The target is a bacterial DUF86 domain-containing protein.

Target sequence: MAVRSLIPPLSDIIEAIERIRAELRDVSIDEFAADWRRRWLVERGVEIVSEASRRLTDELKARHPEIPWQKVAGIGNVLRHDYESIAAPIMWKLAQADLPILERVCREELKAEEKSERRD

Starting binder sequence: SEDESNEEIAEKFIAGLRKLKREFLAYRRENGGEDSEAAKRAFIDTVRKAAVLLFLVFPDDEVDVEEVTREIKEILAV

Backbone model:
């Protein structure tokens, strides 16, 4: 296996998004904002997504220019627990509108990577 | 119902910042010295980082950047 396998970071992103989306299924923005447990889970999940996205290659990112990869990587640097209640509307929007698109892309790339590694 | 426009989401965020400002100002009225200065630094840092998060998540064409920036500057005037 190459030193820079993409399976671990792609898997980390997918699992984090799956957990976030499961926790927010049928959850309104007001219900999310009132629930510190969901806010913490989403904050941590988005930190994982952000950190793992930095381990993806430039070639992978170039295949998906619709994803703002630099913004995804930057979110992890600005997330702080001391303002997660203030950030709740933003994090809700990110989780409901943006993360499903990223999940789809990562699933496509994971399948291709798993197929390629089996041939090696 | 279940739909929140980007403008409505930004408004909720700004309202949260205004609530935080009111809490800081109440603290400052009852506390002075280093405690008050530390609270001010924490408030300003929190608002700035939250604003960076907003602009990272919302592309320029999804919110009125100039209006939101103006409101944030007003909030930071402490």
């Amino acid at each position: 296996m190459a030193v820079r396998s993409l399976i671990p970071p792609l898997s980390d992103i997918i699992e984090a998004i799956e957990r976030i989306r499961a926790e927010l299924r049928d959850v309104s923005i007001d219900e999310f904002a009132a629930d510190w447990r969901r806010r913490w889970l989403v904050e941590r999940g988005v930190e994982i997504v952000s950190e793992a996205s930095r381990r993806l290659t430039d070639e992978l990112k170039a295949r998906h220019p619709e994803i703002p990869w630099q913004k995804v990587a930057g979110i992890g640097n600005v997330l702080r627990h001391d303002y997660e209640s203030i950030a709740a509307p933003i994090m809700w929007k990110l989780a409901q509108a943006d993360l499903p698109i990223l999940e789809r892309v990562c699933r496509e790339e994971l399948k291709a990577e798993e197929k390629s590694e089996r041939r090696d | 119902s279940e739909d929140e426009s980007n403008e409505e989401i930004a408004e909720k965020f700004i309202a949260g910042l205004r609530k935080l400002k009111r809490e800081f100002l109440a603290y400052r009225r009852e506390n002075g010295g280093e405690d008050s200065e530390a609270a001010k630094r924490a408030f300003i840092d929190t608002v700035r980082k939250a604003a960076v998060l907003l602009f990272l998540v919302f592309p320029d064409d999804e919110v009125d950047v100039e209006e939101v920036t103006r409101e944030i500057k007003e909030i930071l005037a402490v």

Every structure and outcome described here is a computational prediction, and none has been measured.

What does I9F, in the binder's first helix, do to the starting design, our initial reference?

The mutant comes out far behind in the prediction. Binder I9 rests against target P89, W92 and K93, and with phenylalanine there the binder has no reliable placement. The ring may be too bulky for this spot.

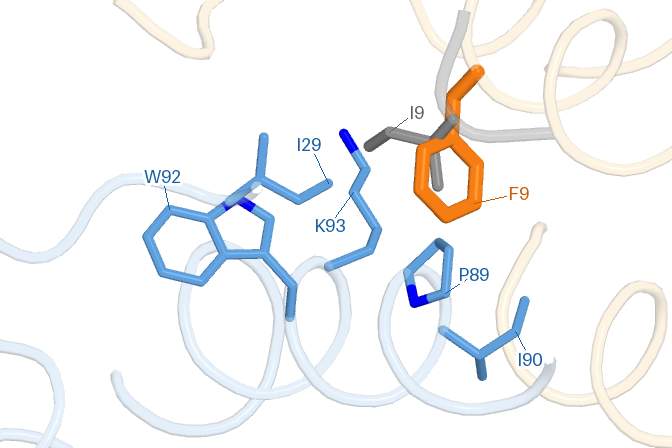
I9F is shown with the old side chain in gray, the new one in orange, and target I29, P89, I90, W92 and K93 in blue. These views use one predicted model apiece and draw its polar contacts as dashes; only those that persist from model to model count as bonds in the text.

How does G16D fare, further along that helix?

It underperforms badly in silico. Binder G16 only grazes target I86, and the mutant yields no convincing complex. Aspartate probably crowds a charge against that hydrophobic side chain.

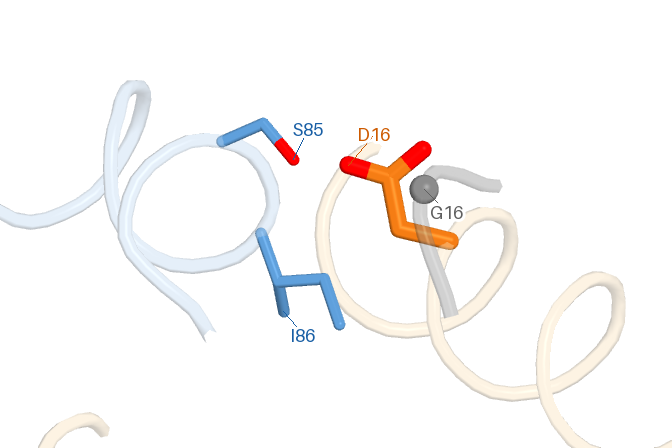
G16D appears beside target S85 and I86.

What about E4P, in the binder's opening loop?

This is a better predicted binder and becomes the reference. Proline keeps the glutamate's contacts with target I29 and W92, while binder F13 gains one with target A87. A nonpolar ring plausibly suits these neighbors better than an acid, and may also stiffen the loop.

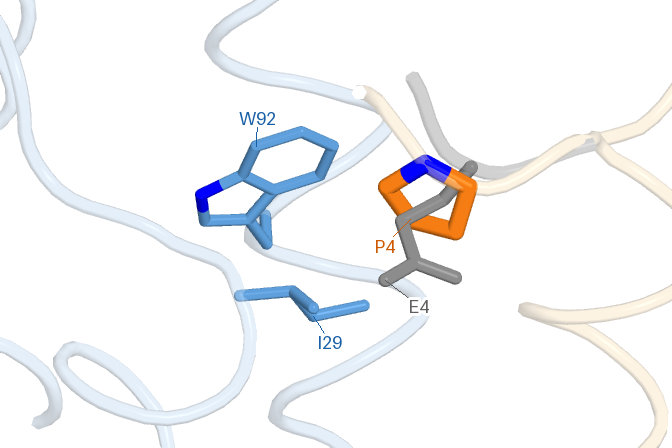
E4P is drawn with target I29 and W92.

What happens with P4L/K12L/D45S?

The mutant is inferior by the score and is dropped. Binder position 4 keeps target I29 but loses W92. Position 12 keeps target P89 but loses I29 and a salt bridge to D30, while position 45 gives up its salt bridge to target R80. Any of these losses could contribute.

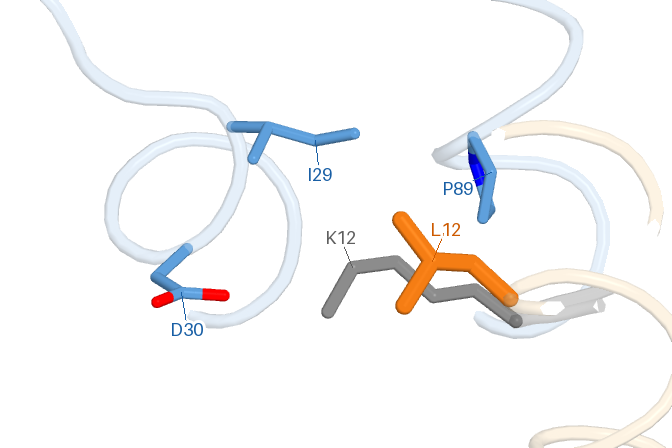
The K12L edit is shown near target I29, D30 and P89.

How does F13R, in the first helix, compare?

It is a far poorer predicted binder. Binder F13 lies against target I86, A87 and I90, whereas the mutant cannot be placed with confidence. Burying a charge in this hydrophobic patch is probably costly.

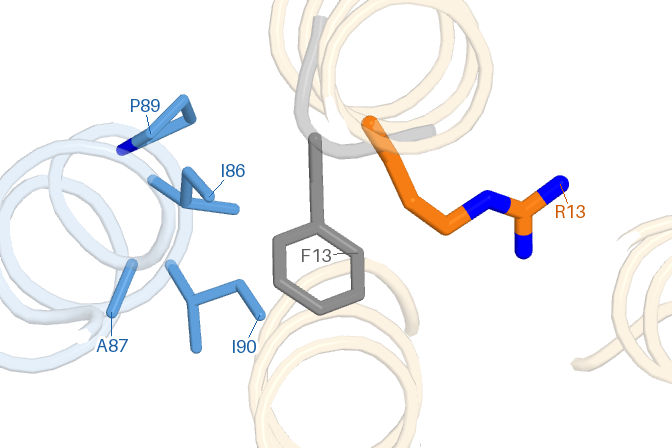
F13R is laid onto the earlier design's pose, with target I86, A87, P89 and I90.

What does K49M do in the second helix?

It comes out well behind in the prediction. Binder K49 touches target R80 and Y83. Methionine would remove the like-charge pairing with R80, yet no dependable complex emerges, so lysine's polar tip may matter in a way these contacts do not reveal.

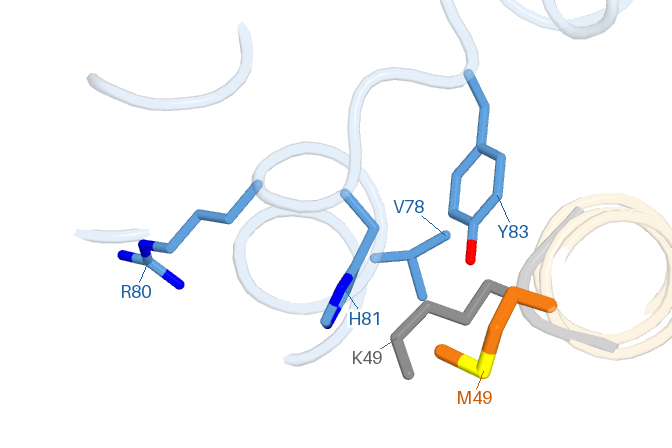
K49M appears with target V78, R80, H81 and Y83.

And the combination N6T/F13Y/L56S?

It is greatly inferior by the score, and its placement is uncertain. In the reference, binder N6 brushes target K93, F13 covers the patch around target I90, and L56 meets target K71, G74 and I75. Making two hydrophobic contacts more polar is a likely cause, though no edit is isolated.

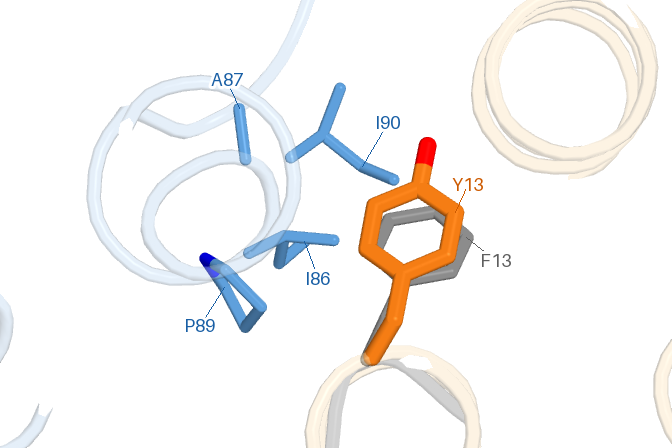
The F13Y edit is drawn beside target I86, A87, P89 and I90.

What comes of F58Y, in the loop after the second helix?

This mutant underperforms heavily in silico. Binder F58 sits against target I90 and K93, and with tyrosine no clear binding mode is found. The added hydroxyl may lack room or a hydrogen-bond partner.

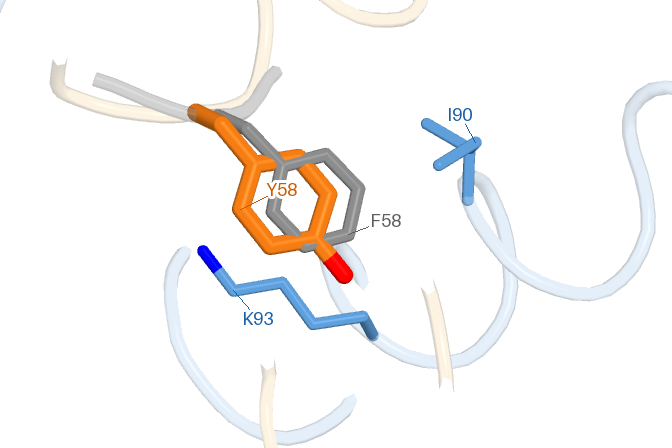
F58Y is shown with target I90 and K93.

How does I9L turn out?

It comes out about level in the prediction, so the reference keeps isoleucine. Leucine retains target P89, W92 and K93 and also reaches I29, to no evident benefit. Alongside I9F, this suggests that the site prefers a medium aliphatic side chain.

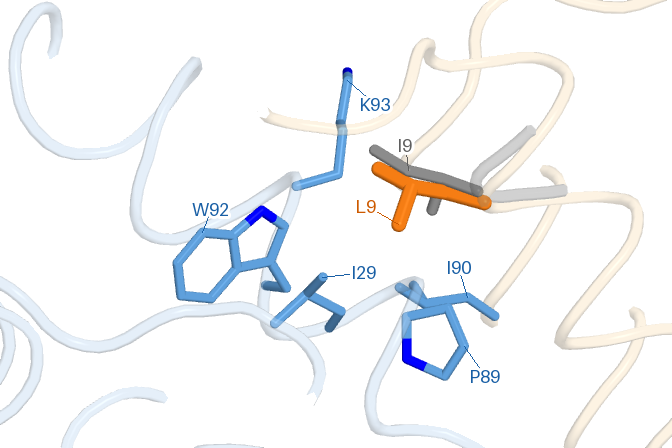
I9L appears among target I29, P89, I90, W92 and K93.

What is the effect of the loop edit E62Y?

The result is a much poorer predicted binder. Binder E62 forms a salt bridge with target K93, which tyrosine cannot replace, and the mutant has no trustworthy placement. The charge pair may help anchor the loop.

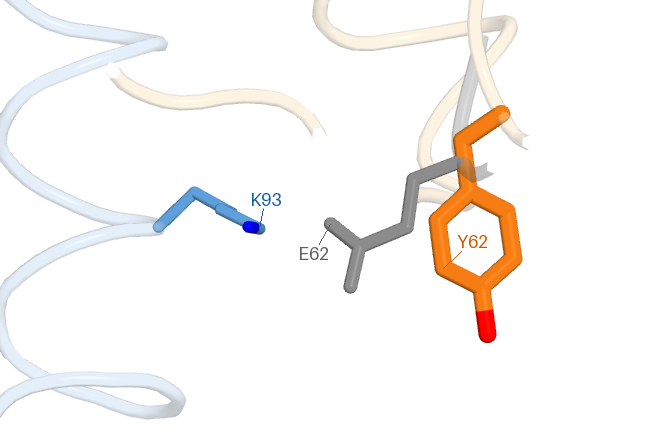
E62Y is drawn with target K93.

What if that edit comes as part of D3I/V57I/E62Y?

The mutant falls far behind in the prediction, without a reliable complex. In the reference, binder D3 skims target W92, while V57 contacts target I90 and L94 and makes a backbone hydrogen bond to K93. Losing the E62 salt bridge could explain the outcome, leaving the other edits unjudged.

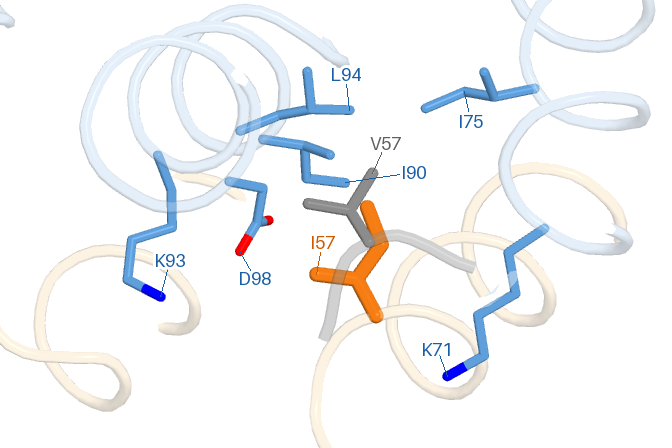
The V57I edit is shown among target residues including I90, K93 and L94.

Where does I9L/F55D/F58D land?

It is far inferior by the score, with no well-defined binding mode. Binder F55 only brushes target K71 in the reference, while F58 leans on target I90 and K93. Since I9L alone is neutral, replacing one or both aromatic rings with acids is the probable cause.

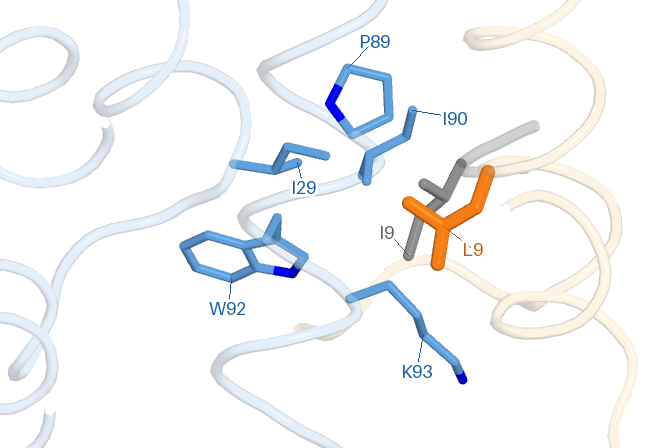
The I9L edit appears with target I29, P89, I90, W92 and K93.

What does L54F change in the second helix?

It outperforms the reference in silico and is carried forward alongside E4P. Both side chains contact target I90, and the larger ring may fill the space more fully. Elsewhere, binder F13 loses target A87 and binder D45 loses its salt bridge to target R80, so the contacts alone do not explain the gain.

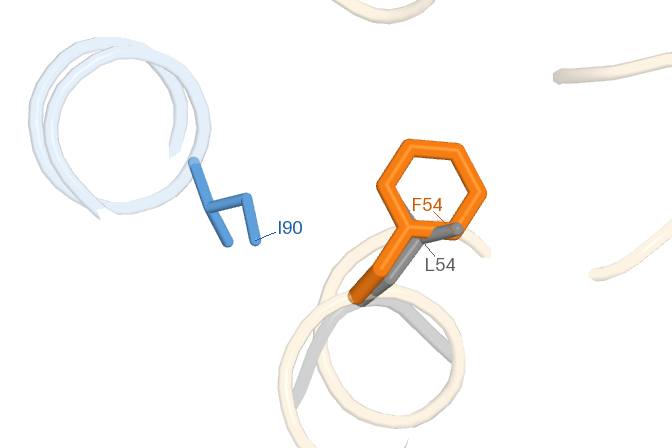
L54F is drawn beside target I90.

How about D3N/N6F, near the binder's N-terminus?

The pair comes out ahead in the prediction, giving a new reference. Where asparagine only grazes target K93, binder F6 lies against both K93 and A97. Position 3 gains just a faint touch on target W92, so F6 seems the likelier contributor, though neither edit is tested alone. Meanwhile, binder F13 and L20 ease away from target I86, and binder K49 no longer sits near the like charge of target R80.

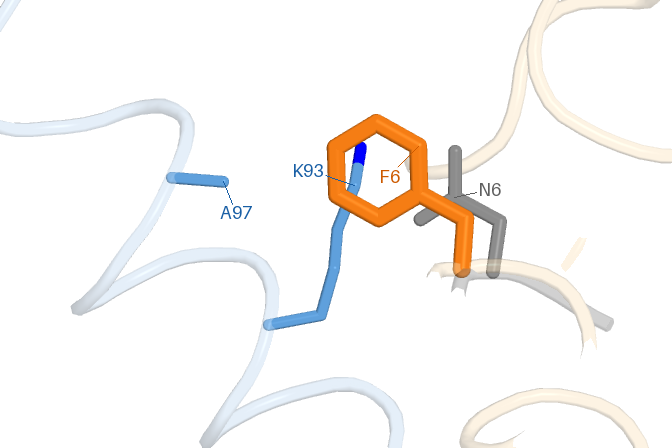
The N6F edit is shown with target K93 and A97.

What follows from T46I, in the second helix?

It underperforms sharply in silico and is not kept. Binder T46 has only a glancing contact with target Y83, yet the mutant cannot be positioned reliably. So slight a contact does not account for the result.

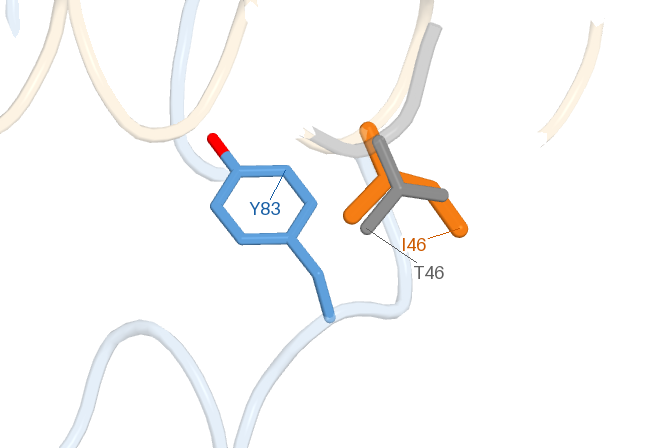
T46I appears next to target Y83.

How does K12L/L20H/D45S compare with the reference?

It is superior by the score and takes over. Binder H20 rests against target I86, which leucine only skims. Binder L12 keeps target I29 and P89 without the salt bridge to D30, position 45 has no stable contact before or after, and binder I9 loses target W92. K12L and D45S also appear in the poorer P4L mutant, so the difference may lie in keeping P4, adding H20 or the intervening edits.

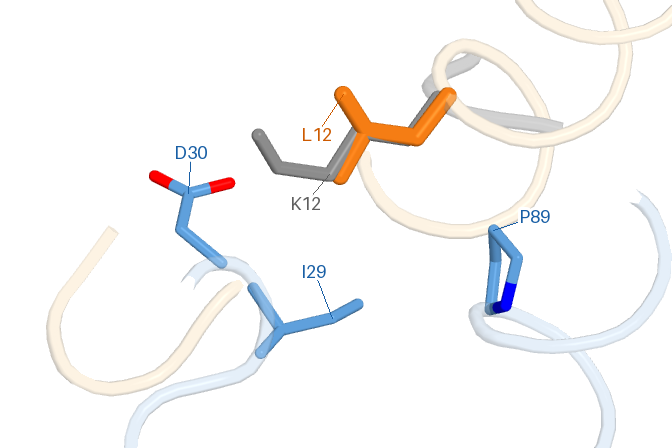
The K12L edit is drawn with target I29, D30 and P89.

Which design is best overall?

The one carrying D3N/E4P/N6F/K12L/L20H/D45S/L54F is a far better predicted binder than the start, with a confidently modelled interface.

Its sequence is: SENPSFEEIAELFIAGLRKHKREFLAYRRENGGEDSEAAKRAFISTVRKAAVLFFLVFPDDEVDVEEVTREIKEILAV

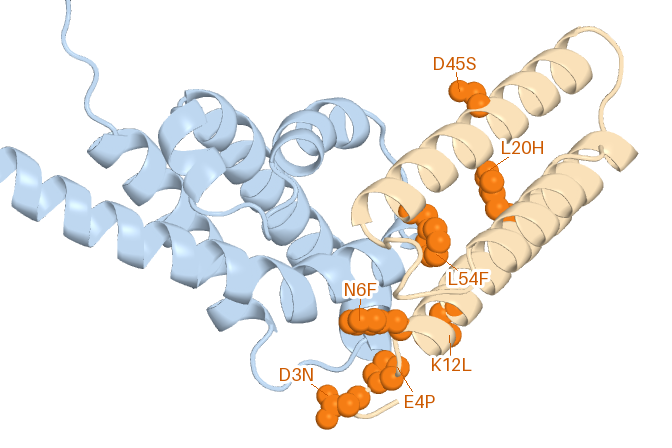
The whole final complex shows the target in pale blue, the binder in pale orange, and side chains that differ from the start as orange spheres.

What does this target want from a binder?

The predictions favor a hydrophobic center, with binder F13, L53, F54, V57 and F58 around target I90, and binder L56 against target I75 and V78. Nearby, they favor isoleucine or leucine at binder position 9, proline at 4 and probably phenylalanine at 6, while L12 and H20 fit as part of a combination. Two binder charges appear worth keeping: E62, paired with target K93, and K49, which hydrogen-bonds to target H81 in the final model. The salt bridges to target D30 and R80 seem dispensable.

The predictions disfavor arginine at binder position 13, aspartate in place of G16, phenylalanine at 9, isoleucine at 46 and tyrosine at 58. Even a residue that scarcely meets the target may not be free to change.